# Designing a minibinder against a cytochrome c domain-containing protein

Target, a cytochrome c domain-containing protein: MPLHERARAAEYLRTAPVIIALMGHTEDVVDQKFSVMGGSALHSDGTYYWRRDTAEYVETYGTRLPSAFMEHGGRTDWHAPSLTDEEIMDIDDFFMSLRTQG

Starting binder: MLSEEIKEKVRKAAEQYKEKLKEEGEMPVFPFKKKPTEEQREIFAYLINAADEYEDEEEEEQLLIFFMLLLN

The two are predicted to dock like this:
């Protein structure tokens, strides 16, 4: 990942809303340079979701992200959206459906 | 509780994820596209029930990784 784009992508990943909060630390599996509080928590911009520690991998190692997501981020000039109450409820409904489907 | 078959799939998926990250330098990002399968629902229900107190942190991480891979 290009160095200039790395920092912007990492900020986007960090600033998007948290949709599932988990408390556990995660450890860097590449070279053990960082740990992340709640690293397995999920963030989302309403279109994609990802782990909280993703941003640390991108910033630390220039870790690649899927090309569709890179194009998506570039179209928004790497500005994470504020999610509306409706968008948050739709995400909540999706994850709640996972709990109740039998 | 998850079956031993599913637990083994979770462990293997977590190892493959970690190897891919180390070797290829790629992190996954997941679109919201599909209804969950019964297996995904069961894994997610287990994660919610375990997240507060009951399983070691490594197993919880492995289950979450597996769940994310299954959703895509």
């Amino acid at each position: 990942m290009p160095l200039h784009e790395r920092a912007r992508a990492a900020e986007y990943l960090r600033t998007a809303p948290v949709i599932i909060a988990l408390m556990g630390h995660t450890e860097d599996v590449v070279d053990q340079k960082f740990s992340v509080m709640g690293g397995s928590a999920l963030h989302s911009d309403g279109t994609y979701y990802w782990r909280r520690d993703t941003a640390e991998y991108v910033e630390t190692y220039g870790t690649r992200l899927p090309s569709a997501f890179m194009e998506h981020g570039g179209r928004t000039d790497w500005h994470a959206p504020s999610l509306t109450d409706e968008e948050i409820m739709d995400i909540d409904d999706f994850f709640m459906s996972l709990r109740t489907q039998g | 509780m998850l079956s031993e078959e599913i637990k083994e799939k979770v462990r293997k998926a977590a190892e493959q994820y970690k190897e891919k990250l180390k070797e290829e330098g790629e992190m996954p990002v997941f679109p919201f596209k599909k209804k969950p399968t019964e297996e995904q629902r069961e894994i997610f229900a287990y994660l919610i029930n375990a997240a507060d107190e009951y399983e070691d942190e490594e197993e919880e991480e492995q289950l979450l990784i597996f769940f994310m891979l299954l959703l895509n």

Every structure and outcome here is computed, and none rests on measured binding.

## The third helix and the central loop

The first step changes the binder's I to V at position 48, L to K at 64 and M to P at 68. Predicted binding is about as tight as for the parent, the best design so far, which stays. V48 still touches target R99, and K64 target S40. P68 loses methionine's contact with target R51, at no evident net cost.

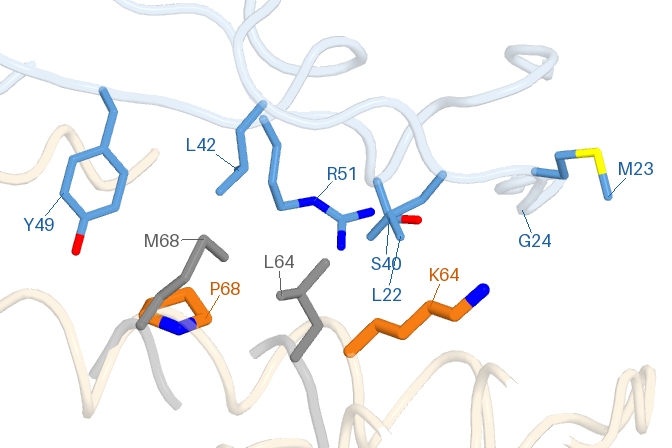
L to K at 64 and M to P at 68 near target S40 and R51, with old side chains gray, new ones orange and target residues blue. Dashes in these pictures mark polar contacts in a single prediction; only those that persist from model to model count as bonds in the text.

With K to E at position 34 and L to H at 71, the variant may well bind as tightly as the parent, by prediction, and is not kept. Loop residue 34 only grazes target F94 either way, and 71 target Y49, so there seems little to lose.

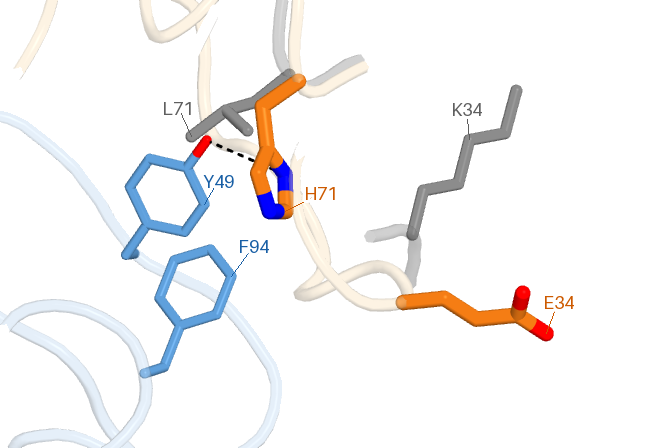
L to H at 71 and K to E at 34, with target Y49 and F94.

After K to L at position 18 and M to Q at 27, the predicted interaction is badly undermined. The parent's K18, in helix 1, rests on target V29, while its loop residue M27 lies against target T54, Y57 and T63. The variant cannot be placed reliably. A polar amide may suit that partly hydrophobic patch poorly, though either substitution could be responsible.

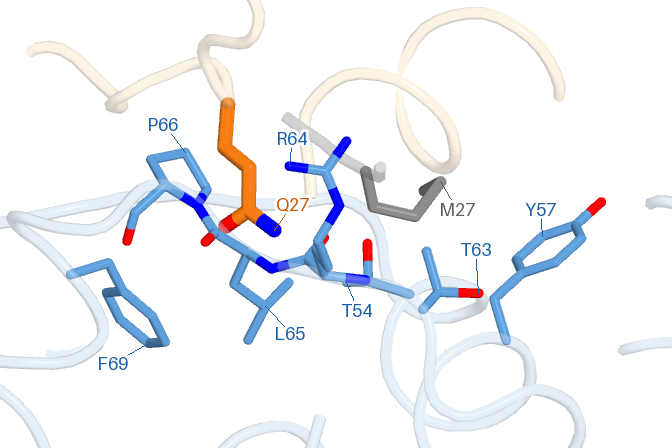
M to Q at 27, laid onto the parent's pose, near target T54, Y57 and T63.

The variant with K to L at position 7 and M to V at 27 is predicted to bind more tightly and becomes the parent. Position 7 makes no lasting contact. V27 keeps the backbone hydrogen bond to target R64 and trades target Y57 for L65. A β-branched side chain plausibly favors an extended backbone here while staying nonpolar.

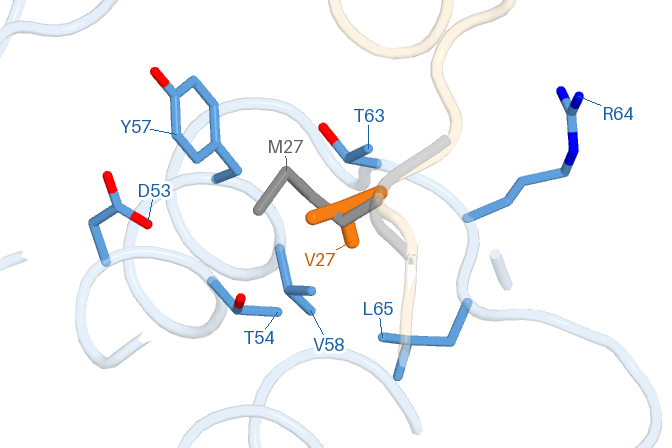
M to V at 27, with target T54, Y57, T63, R64 and L65.

Taken together, F to Y at position 67 and N to Y at 72 are expected to leave binding much the same, so the parent stays. The ring at 67 shifts from target F95 and L98 to I20 and L42, apparently an even hydrophobic exchange. The terminal Y72 finds no steady partner.

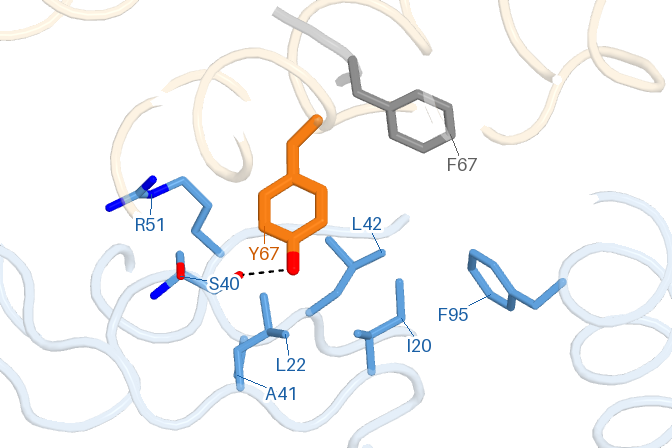
F to Y at 67, with target I20, L42 and F95.

With E to P at position 26 and E to L at 60, the modelled interaction is severely weakened. No reliable pose emerges. Binder E60 has no steady contact in this parent, but E26 forms a salt bridge with target R64. Proline removes that charge and constrains the loop, making it the likelier culprit.

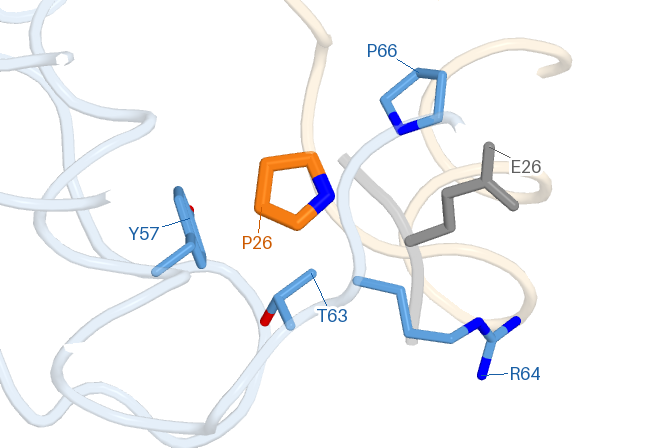
E to P at 26, laid onto the parent's pose, beside target R64 and P66.

## The loop's anchoring points and the first helix

The variant with F to L at position 32 and E to Q at 38 is predicted to match the parent and is set aside. L32 keeps the backbone hydrogen bond to target T47 and still lies among target Y49, I91 and F95, suggesting that a ring is dispensable. Position 38 stays clear of the target.

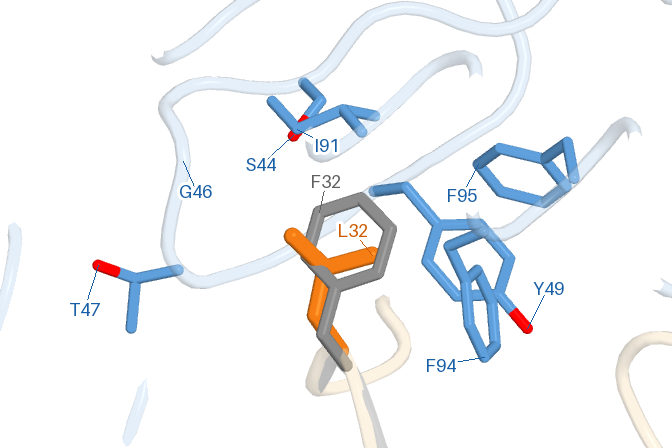
F to L at 32, with target T47, Y49, I91 and F95.

Combining L to W at position 21 with G to D at 25 gives far weaker predicted binding. The parent's L21 fits against target V29 and Y57, and its G25 hydrogen-bonds to the backbone of target R64. The variant has no dependable pose. Tryptophan may be too bulky, or the turn may need glycine's flexibility.

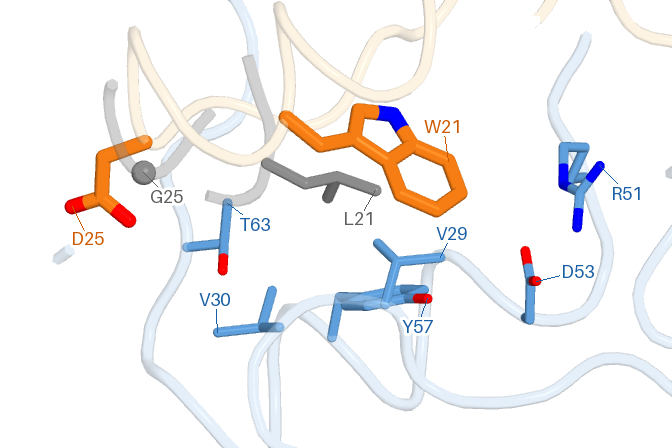
L to W at 21 and G to D at 25, near target V29, Y57 and T63.

Through F to I at position 32 and L to M at 64, the predicted interaction is reinforced, and both are carried forward. I32 holds on to target T47, Y48 and Y49 and meets F94, giving up I91 and F95. In helix 3, M64 reaches target L42 as well as L22. Its flexible chain may fill that hydrophobic surface better, but the credit cannot be divided.

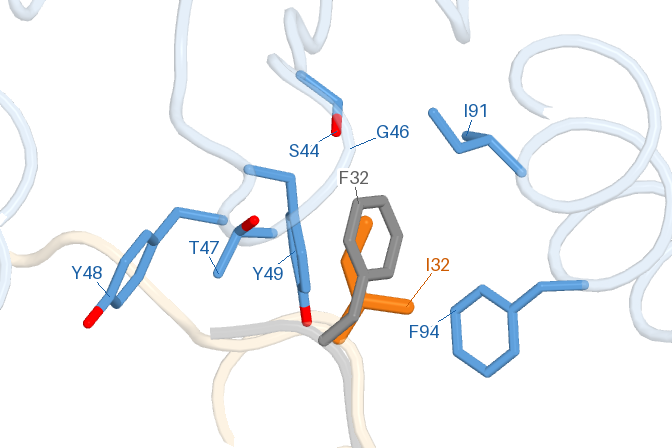
F to I at 32, with target T47, Y48, Y49 and F94.

## The second and third helices

The variant with E to K at position 42, Y to T at 54 and E to D at 57 is computed to bind more tightly and becomes the parent. Only 57, in helix 3, contacts the target. Aspartate keeps the hydrogen bond to target H25's backbone but loses the one to its side chain. Elsewhere, binder A45 gains a backbone hydrogen bond to target L98. The substituted residues' own contacts do not explain the gain.

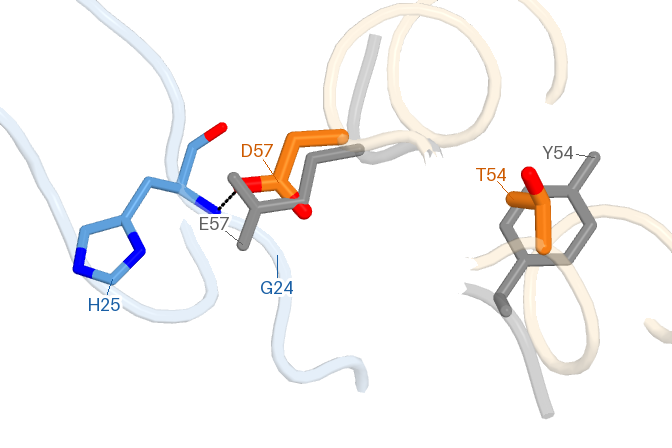
E to D at 57 and Y to T at 54, with target G24 and H25.

Together, L to I at position 21 and D to Y at 52 may well tighten binding, the prediction says, and both are kept. I21 touches target V29 and Y57 just as leucine does. In helix 2, Y52 retains target L22 and adds R99, probably because a ring offers both a broader surface than aspartate can.

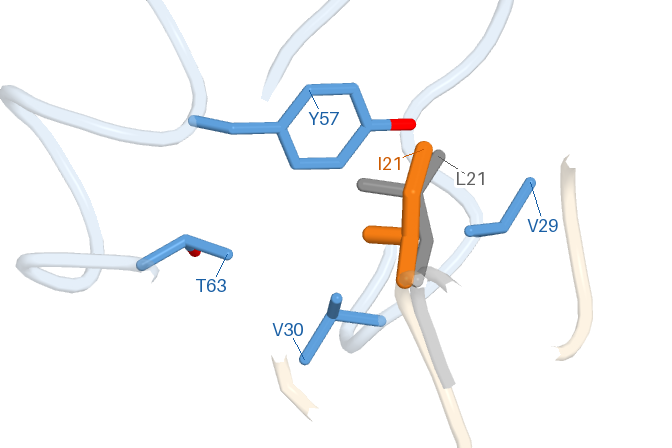
L to I at 21, with target V29 and Y57.

With E to S at position 61 and I to N at 65, the predicted interaction is undermined. Both new helix 3 residues hydrogen-bond to target R51, but binder E61's salt bridge to that arginine goes, as does its contact with target T26. Neutral hydrogen bonds may not replace the ion pair, or asparagine may sit poorly in the helix.

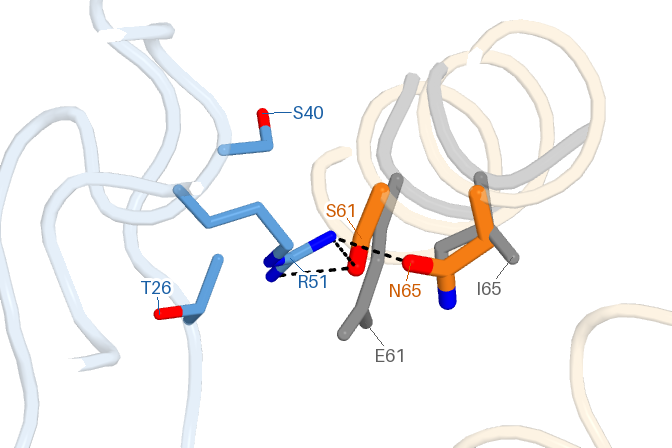
E to S at 61 and I to N at 65, with target T26, S40 and R51.

The next variant repeats E to S at position 61 and I to N at 65 and adds Y to D at 52; it is predicted to bind far less tightly than the parent. D52 loses target R99 and hardly reaches L22. Only this substitution separates it from the previous step, so the deeper loss supports a real role for tyrosine.

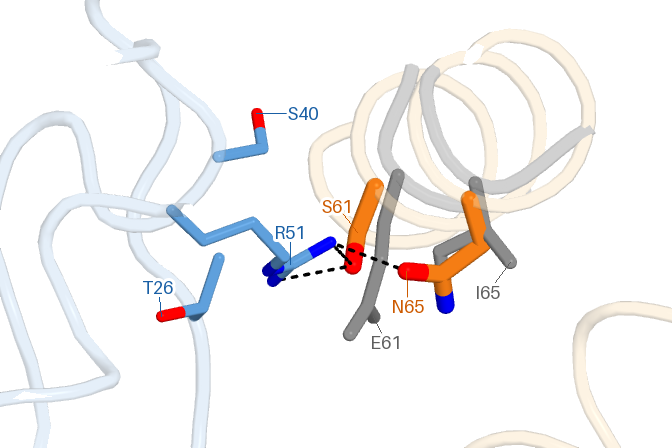
E to S at 61 and I to N at 65, beside target T26, S40 and R51.

As a group, D to E at position 57, E to D at 60 and L to Y at 71 are expected to loosen binding. E57 regains its bond to target H25's side chain, but the shorter D60 loses the hydrogen bond to target G24's backbone. Y71 swaps target L98 for F94. No single cause stands out.

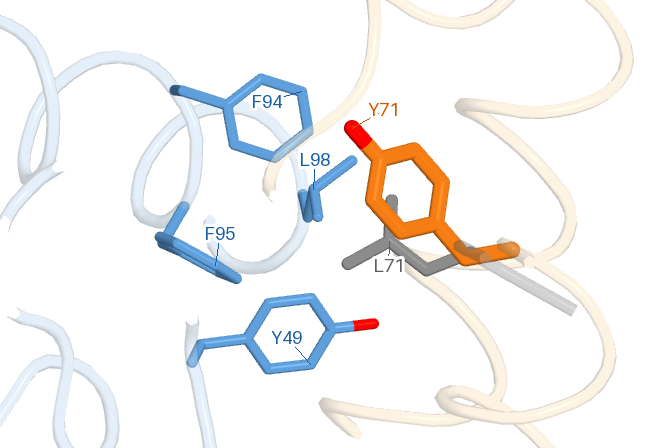
L to Y at 71, with target Y49, F94 and L98.

After K to S at position 18 and I to K at 65, the modelled interaction is sharply weakened. S18 scarcely reaches target V29. K65 hydrogen-bonds to target H25's backbone, yet brings a positive charge near target R51, against which binder E61 no longer packs. Lost packing and charge repulsion are both plausible.

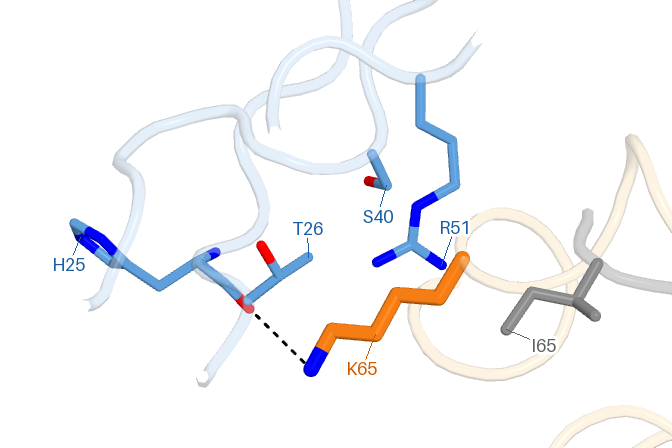
I to K at 65, with the parent laid onto the new pose, near target H25, S40 and R51.

The variant with K to Y at position 34 and I to M at 48 is predicted to bind less tightly. Y34 merely brushes target F94. M48 keeps target I20 and R99 but loses L98. Since valine is tolerated in the first step, this helix 2 site may prefer a compact, branched residue.

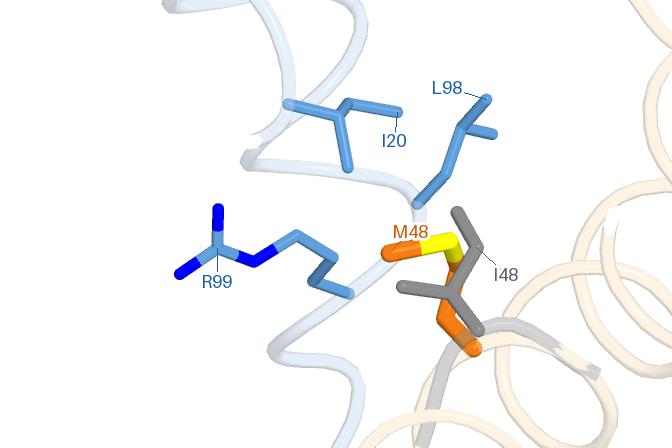
I to M at 48, with target I20, L98 and R99.

## The first and third helices

Taken together, I to V at position 21 and E to K at 60 may well leave predicted affinity unchanged, so the parent stays. V21 still meets target V29 and Y57. K60 exchanges target L22 and G24 for M23, suggesting that an acid is not essential there.

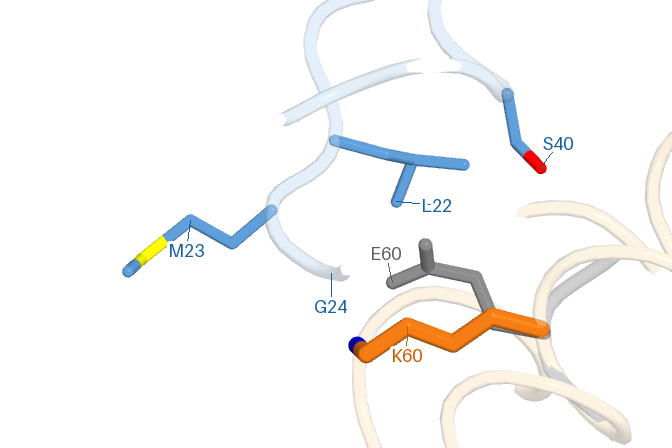
E to K at 60, with target L22, M23 and G24.

With K to Q at position 12, E to K at 60 and E to S at 61, the predicted interaction is undisturbed, and the parent is retained. Position 12 is off the interface, and K60 again touches target M23. S61 hydrogen-bonds to target R51, which binder I65 now packs against. The salt bridge is thus dispensable here, casting more suspicion on asparagine at 65 in the earlier losses.

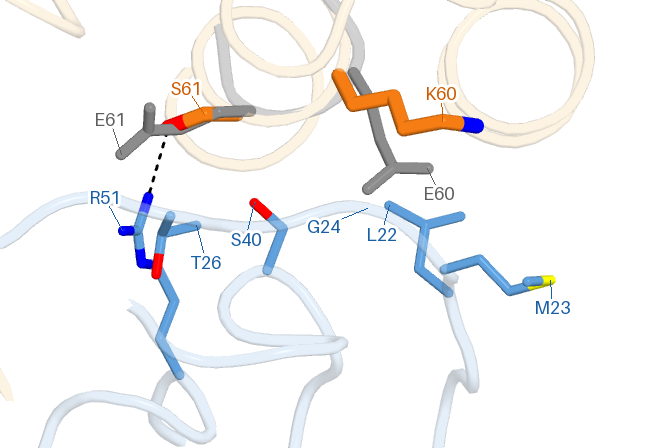
E to K at 60 and E to S at 61, with target M23, T26 and R51.

The variant with I to Y at position 21, F to Q at 30 and R to E at 41 is predicted to bind far less tightly. Y21 still touches target V29 and Y57, Q30 keeps its backbone bond to target Y49, and E41 meets target L98. These contacts do not explain the loss, though crowding at 21 or poorer hydrophobic cover at 30 might.

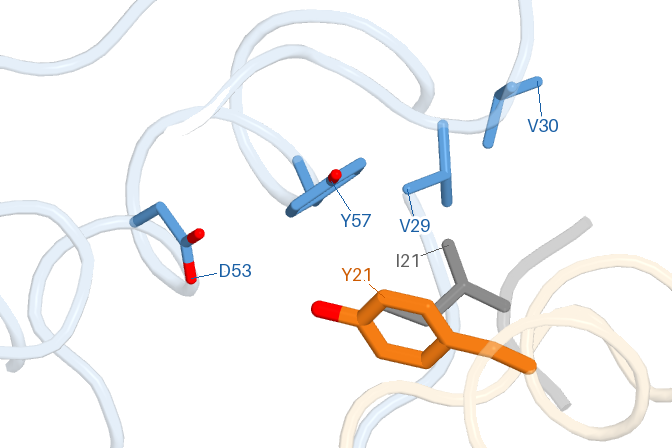
I to Y at 21, with target V29, V30 and Y57.

## What the target asks of a binder

The best design comes from the eleventh step and is predicted to bind far more tightly than the start. It carries L7, I21, V27, I32, K42, Y52, T54, D57 and M64.

Final binder: MLSEEILEKVRKAAEQYKEKIKEEGEVPVFPIKKKPTEEQRKIFAYLINAAYETEDDEEEEQLMIFFMLLLN

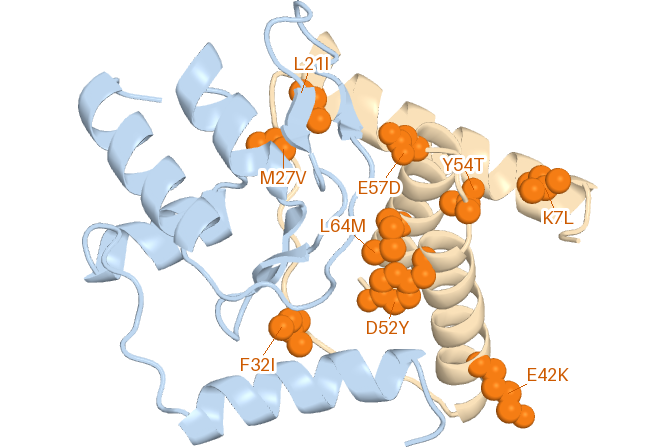
The final complex, with the target pale blue, the binder pale orange and side chains that differ from the start as orange spheres.

The predictions favor a binder loop, positions 24 to 32, whose backbone hydrogen-bonds to target R64, Y49 and T47. They favor keeping its G25 and E26, a nonpolar residue such as valine at 27, V29 and F30 against the target's aromatic strand, and a hydrophobic residue at 32. Helix 1 does best with K18 and an aliphatic residue at 21.

On the other helices, they favor a branched side chain at 48, tyrosine at 52 and methionine at 64, covering target I20, L22, L42, L98 and R99 alongside binder F67, M68 and L71. Aspartate at 57 belongs to the best combination, while 60 and 61 accept some change of charge.

The predictions argue against aromatic bulk at 21, glutamine at 27, proline at 26, aspartate at 25 or 52, and asparagine or lysine at 65. Apart from position 52, these warnings rest on substitutions made together, so each remains an inference.